# Changing a minibinder against a Desulfobacter maturase-domain protein

The target was a group II intron maturase-specific domain-containing protein from Desulfobacter.

Target sequence: MRRSPRSGKWYPHTEPSKRSVERIKATVKRLTHRRRTPISVPNLIDEINYAIQGWSAYFHYKHSTKVLARVKWFTEERVRKHLCVRHKVRTRTNGYKRFSTDFLYNKLYLYRIPTYAKWKRA

Starting binder: QDEEEEEEIFEEIYEAFRAAHEEFADDFEEEAEKLGLSEEEEDAIEDRPMEIFFDMFLEALEALLEEQ

Backbone model:
Amino acid sequence: MRRSPRSGKWYPHTEPSKRSVERIKATVKRLTHRRRTPISVPNLIDEINYAIQGWSAYFHYKHSTKVLARVKWFTEERVRKHLCVRHKVRTRTNGYKRFSTDFLYNKLYLYRIPTYAKWKRA
Amino acid sequence: QDEEEEEEIFEEIYEAFRAAHEEFADDFEEEAEKLGLSEEEEDAIEDRPMEIFFDMFLEALEALLEEQ
């Protein structure tokens, strides 16, 4: 592979592009479609984890925290919505009670996209 | 100590805006059912409000952290 003088090889870490963000959101949306309820929850989570881990691996979270947090929020909401439809939980409020953030990460083992919340000033 | 406070502020604001978005989404889903919207139609309409709530969260977070 030839080196580009203006490629990422020459620059410090960069934030995900808008196109890259739209692609991962589209992937997560596709994986959580209502038509995919026959897929077991563990297998669904494995597919989602593979996608978001692969996507996030190119970014350093200290420089991409806001974009990573945006994708993290989107993923949590898509998974929760899918589970609600799948289990016939009618409202988002009840969905959050049953499929809380803790449940997603600690019971279903959803990959926690790293978001560095420290806004270091010194 | 400053880092703990920033993390608490982050978590509190994050949960508040997420809860507000969920309340909106509950209202929207009720109306979408009445209108018979497809999943694709619901998703297309919901994407923009979700981005707006998240943008508001980011603005609030930055404003509060700057006050420190």

All structures and binding effects here were computed, and none has been tested experimentally.

Step 1. In E6Q/R18Q/E40D, the main contact at stake was the binder's Arg18, which lay against target Trp73 and Tyr96, close to the like-charged Arg80. Both glutamates were peripheral. Once these substitutions were made, the predicted interaction was about as strong as before, and the starting design remained the incumbent. Gln18 still touched target Tyr96 and hydrogen-bonded to Glu77, suggesting that a neutral polar residue could serve here.

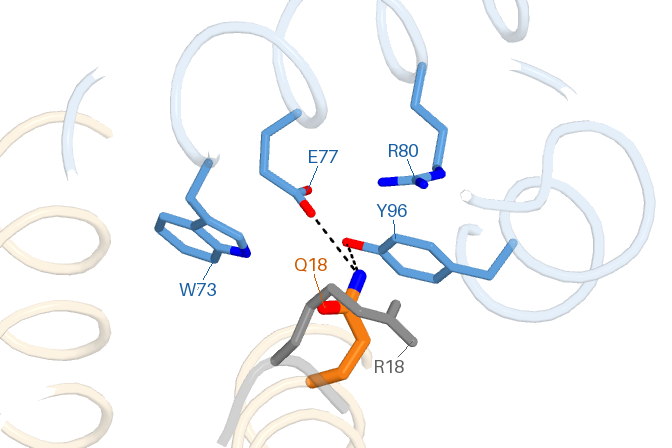
R18Q beside target Trp73, Glu77, Arg80 and Tyr96, with the old side chain gray, the new one orange and target residues blue. Dashes in these pictures mark polar contacts in a single prediction; some don't hold up in repeat predictions, and the text doesn't count them.

Step 2. F17V/A25D/F54I changed binder residues that grazed target Trp73, touched Arg92, and rested on Ala69, Arg70 and Trp73, respectively. With these substitutions, the binder likely ranked below the incumbent. No reliable pose emerged, but two smaller, branched side chains may have covered the tryptophan poorly.

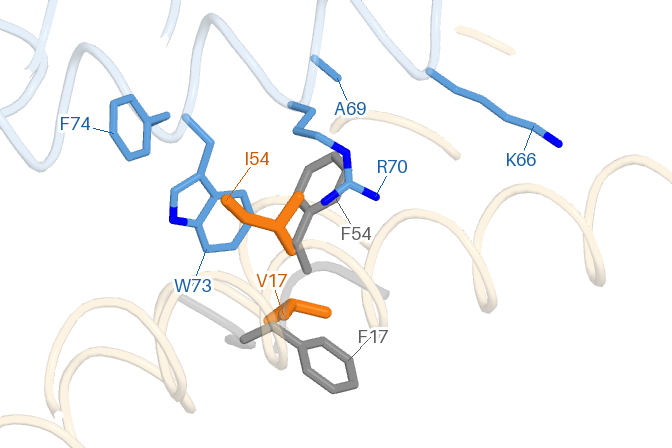
F54I and F17V near target Ala69, Arg70 and Trp73.

Step 3. R18F/D26F/E33S replaced the binder's Arg18, its Asp26, which hydrogen-bonded to target Arg92 and Thr93, and its Glu33, which paired with target Arg90. Scored against the target, the variant showed a large predicted loss in affinity. Its placement was uncertain, though phenylalanine could not have made the side-chain hydrogen bonds of either Arg18 or Asp26.

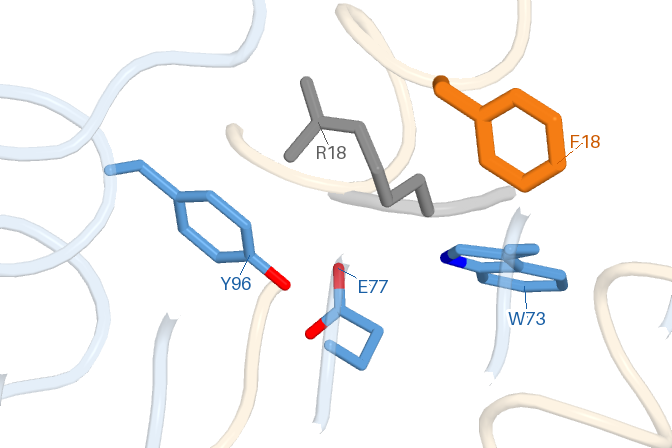
R18F near target Trp73, Glu77 and Tyr96.

Step 4. F10Y/M50L/E66A altered a helix 1 ring touching target Trp119, a helix 2 methionine against target Trp73, Phe74 and Glu77, and a glutamate with no lasting contact. The combination was predicted to be favorable for binding and became the incumbent. The binder's Tyr10 and Leu50 kept the same partners, while salt bridges shifted elsewhere. Less flexible leucine may have suited the aromatic patch, but its contribution was not isolated.

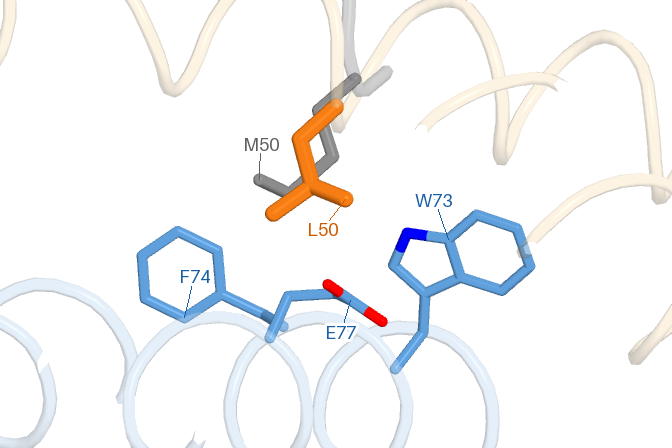
M50L against target Trp73, Phe74 and Glu77.

Step 5. E29Y/E51D/L61W involved binder glutamates paired with target Lys81 and Arg92 (Glu29) and Lys25 and Arg70 (Glu51), plus a leucine on target Trp119. For this binder, predicted association was strongly favored over the incumbent, and all three substitutions were carried forward. Tyr29 lay against target Arg92, Asp51 kept both salt bridges, and Trp61 contacted Trp119 and Ala117, hydrogen-bonding to the latter's backbone. The larger rings plausibly buried more surface, though credit belonged to the trio.

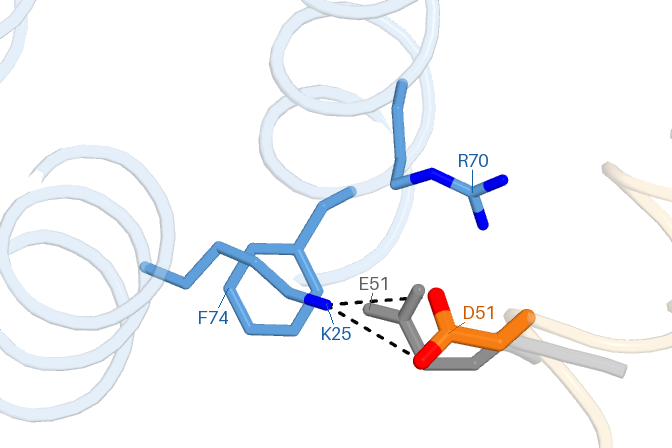
E51D beside target Lys25, Arg70 and Phe74.

Step 6. E7Y/E15P/A19E targeted no single patch: the three helix 1 residues contacted target Ala117, Tyr96 and Thr101, and Tyr96, respectively. Once they were replaced, the modeled interaction was severely undermined. The pose moved, the binder's Tyr7 met target Tyr116, and positions 15 and 19 lost steady contact. Proline may have disturbed the helix as well as removing Glu15's side-chain hydrogen bonding.

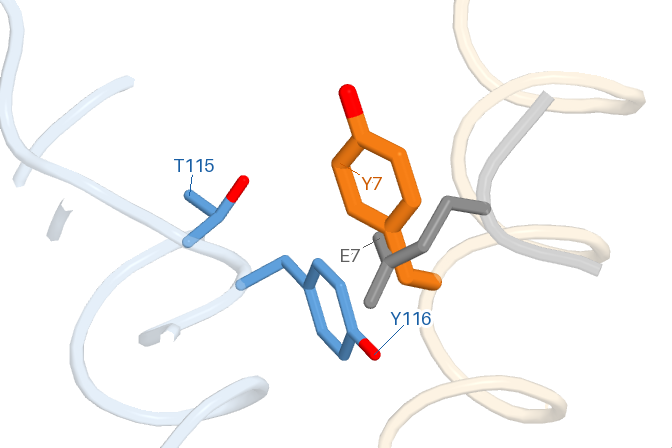
E7Y near target Thr115 and Tyr116, with the old binder overlaid on the new pose.

Step 7. E15V/A25L/D51E changed the binder's Glu15 again, enlarged the alanine beside target Arg92, and lengthened the acid bridging target Lys25 and Arg70. With these substitutions, the binder likely ranked far below the incumbent. Leu25 and Glu51 kept their partners, but Val15 made no lasting contact, and binder Glu6 lost target Lys118. Missing hydrogen bonds at position 15 were a plausible cause.

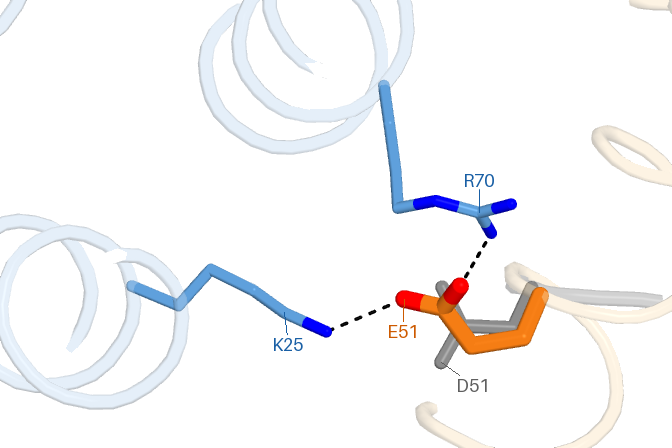
D51E beside target Lys25 and Arg70.

Step 8. E22A/E46D/W61L shortened binder acids paired with target Arg80 and Arg92 (Glu22) and Arg78 and Lys81 (Glu46), and removed the tryptophan beside target Ala117. The variant showed a computed loss in affinity. Ala22 formed no salt bridges, Asp46 traded target Arg78 for Arg92, and Leu61 touched only Trp119. The lost charge pairs and backbone hydrogen bond could both have mattered.

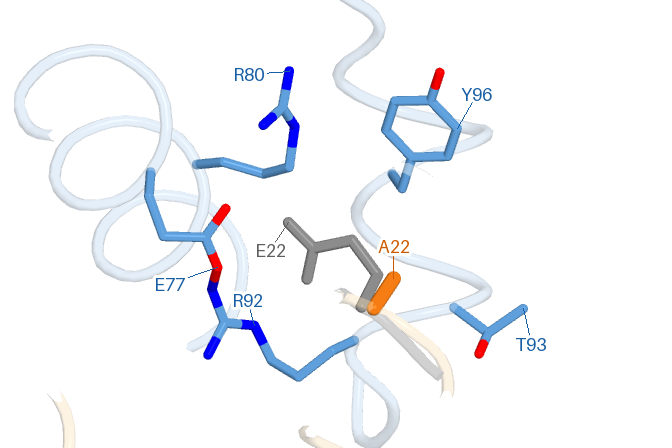
E22A near target Arg80, Arg92 and Tyr96.

Step 9. E6P/D26M/D51S replaced three binder acids, engaged respectively with target Lys118, the loop around Arg92, and Lys25 and Arg70. The set was predicted to be highly unfavorable for binding. No dependable pose resulted. Removing negative charges opposite a basic surface was one likely problem, and a proline in helix 1 another.

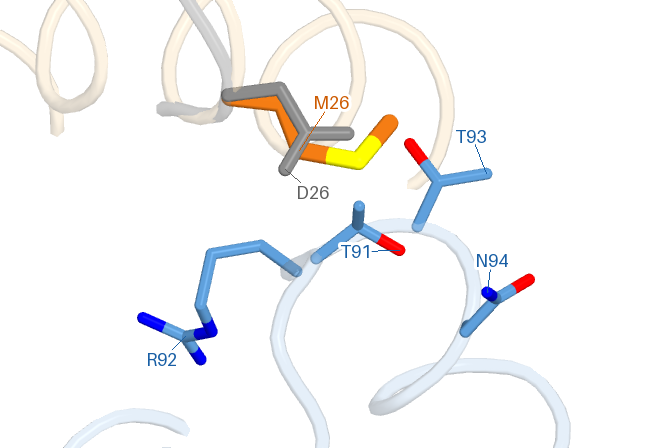
D26M near target Thr91, Arg92 and Thr93, with the variant overlaid on the earlier pose.

Step 10. E15D/F54W/E62D shortened the binder glutamates reaching target Tyr96 and Thr101 (Glu15) and Lys66 (Glu62), and enlarged the ring against target Trp73. For this binder, predicted association was strongly disfavored relative to the incumbent. The model could not place it confidently. Charge was unchanged, so shorter reach or crowding may have been responsible.

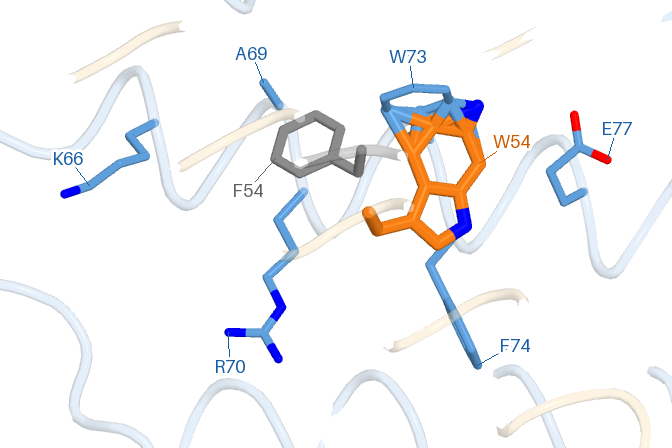
F54W near target Ala69, Arg70 and Trp73.

Step 11. Y14V/D51K/F53L removed two binder rings touching target Trp73, with Tyr14 also hydrogen-bonding to Glu76, and reversed the charge facing target Lys25 and Arg70. Once these changes were made, the predicted interaction was greatly weakened. With no trustworthy pose, charge repulsion and thinner coverage of the tryptophan remained only likely explanations.

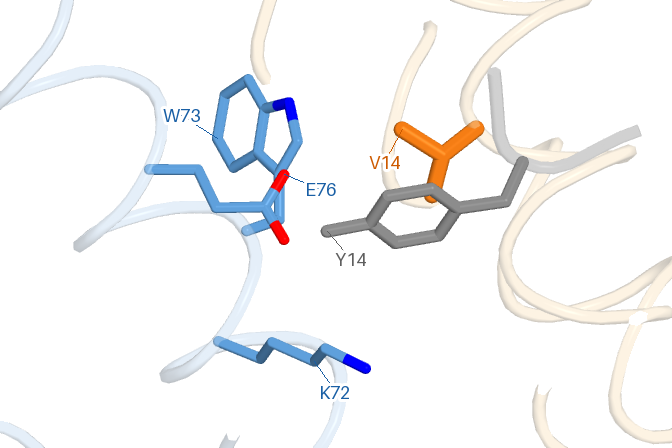
Y14V near target Lys72, Trp73 and Glu76.

Step 12. E22K/E23L/F54L changed the binder acid between target Arg80 and Arg92, another that only brushed Thr93, and the ring on Ala69, Arg70 and Trp73. With these substitutions, the binder likely ranked far below the incumbent. The pose shifted, although Leu54 kept the same neighbors. Lys22 lost both salt bridges and probably suffered from the nearby positive charges.

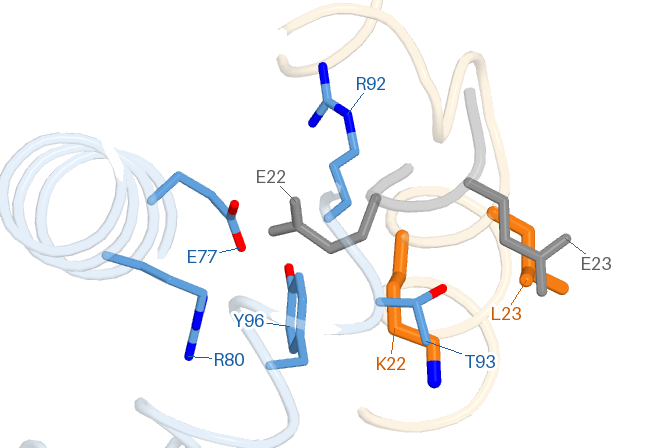
E22K and E23L near target Arg80, Arg92, Thr93 and Tyr96.

Step 13. E11Y/D26K/D55N altered a binder glutamate grazing target Lys72, the aspartate hydrogen-bonded to Arg92 and Thr93, and an aspartate paired with Arg70. The variant showed a steep predicted loss in affinity. Lys26 merely touched target Arg92, Asn55 exchanged a salt bridge for a hydrogen bond, and Tyr11 hardly engaged. As with phenylalanine and methionine, position 26 probably missed a compact hydrogen-bond acceptor.

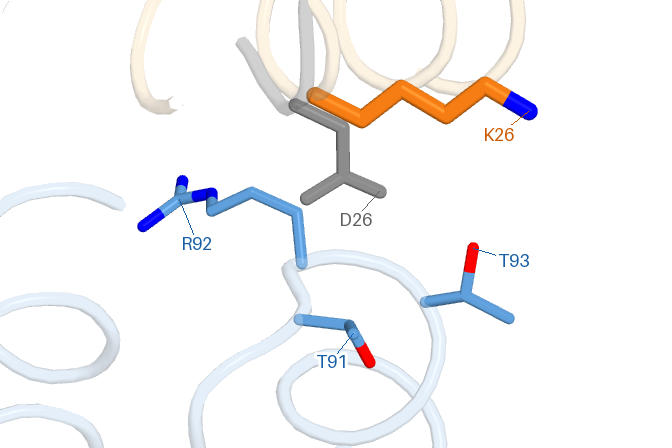
D26K beside target Thr91, Arg92 and Thr93.

Step 14. A25I/L50F/F54Y enlarged the binder's alanine at target Arg92 and two helix 2 residues against target Trp73. The combination was predicted to be very unfavorable for binding. No pose was convincing, but these sites may have had little room for extra bulk.

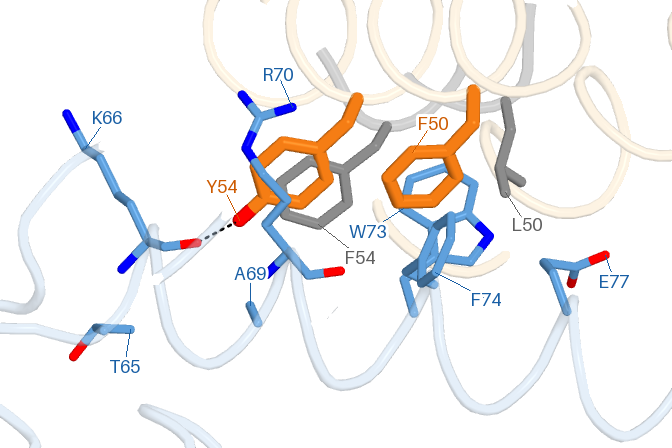
F54Y and L50F near target Arg70, Trp73, Phe74 and Glu77.

Step 15. E6L/R18L/Y29H replaced the binder glutamate paired with target Lys118, the arginine by then bridging target Glu76 and Glu77, and the tyrosine on Arg92. For this binder, computed association was heavily disfavored relative to the incumbent. Its pose was unresolved. Considering the earlier glutamine and phenylalanine variants, position 18 may have needed hydrogen bonding more than charge itself.

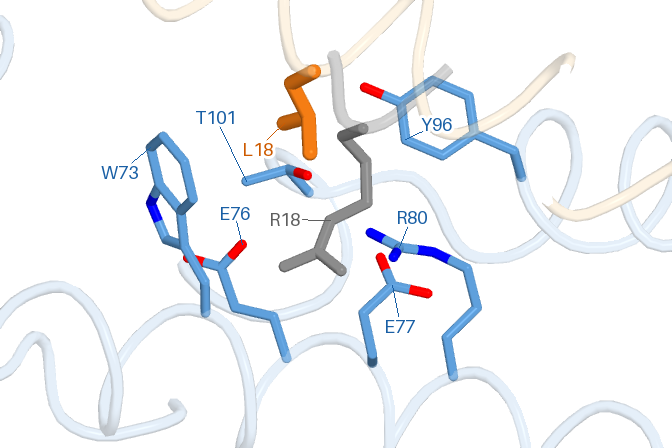
R18L near target Trp73, Glu76, Glu77 and Tyr96.

Step 16. E22D/D51H/F54L shortened the binder acid at target Arg80 and Arg92, removed the one at Lys25 and Arg70, and again replaced the ring at Trp73. Once these substitutions were made, the modeled interaction was sharply undermined. No reliable pose was found, leaving weakened charge pairing and poorer packing as possible causes.

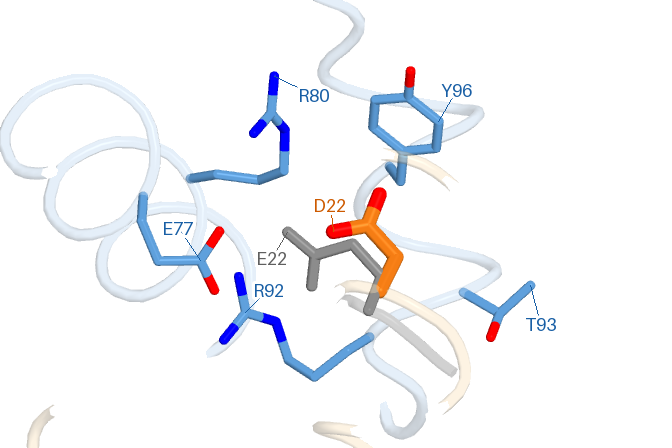
E22D near target Arg80, Arg92 and Tyr96, with the variant overlaid on the earlier pose.

Step 17. H21Y/D47L/L50Y changed binder residues touching target Glu77, pairing with Lys29, and resting on Trp73 and Phe74, respectively. With these substitutions, the binder likely ranked far below the incumbent. Its placement was uncertain, but an aromatic ring at position 50 may again have been too large, and leucine could not keep the salt bridge.

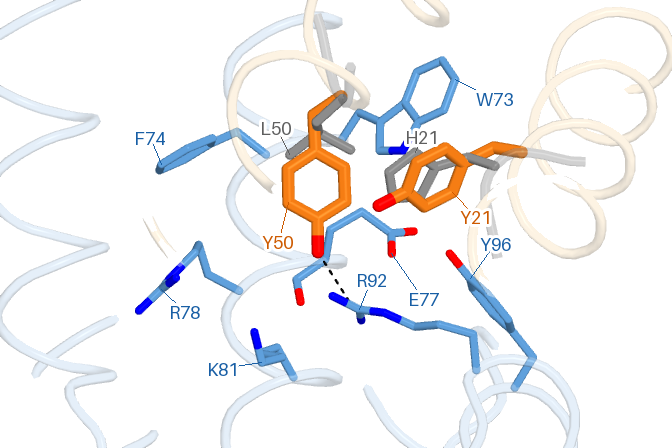
L50Y and H21Y near target Trp73, Phe74 and Glu77.

The best design came from step 5 and carried F10Y/E29Y/M50L/E51D/L61W/E66A. It had a confidently modeled interface and was predicted to bind far better than the start.

Final binder: QDEEEEEEIYEEIYEAFRAAHEEFADDFYEEAEKLGLSEEEEDAIEDRPLDIFFDMFLEAWEALLAEQ

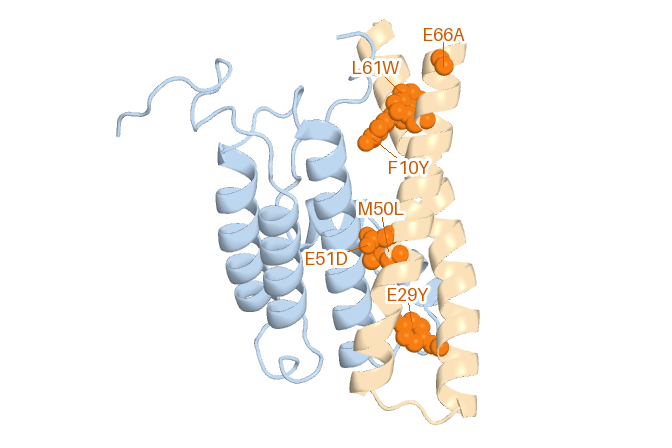
The final complex, with the target pale blue, the binder pale orange and side chains differing from the start as orange spheres.

Because substitutions came in threes, preferences at single positions remained inferences. The predictions favored a close-fitting hydrophobic cluster around target Trp73, built from the binder's Tyr14, Phe17, Leu50, Phe53 and Phe54. They also favored aromatic rings at binder positions 10 and 61 against target Ala117 and Trp119, and at 29 against target Arg92.

Around these, the models preferred acids facing the target's basic residues: binder Glu22 at Arg80 and Arg92, Asp51 at Lys25 and Arg70, and Asp55 at Arg70. Binder Asp26 and Glu15 supplied hydrogen bonds, and position 18 did best with a polar side chain. The predictions argued against helix prolines, positive charges at 22, 26 or 51, aromatic rings at 50, enlarging Ala25 and replacing Phe54.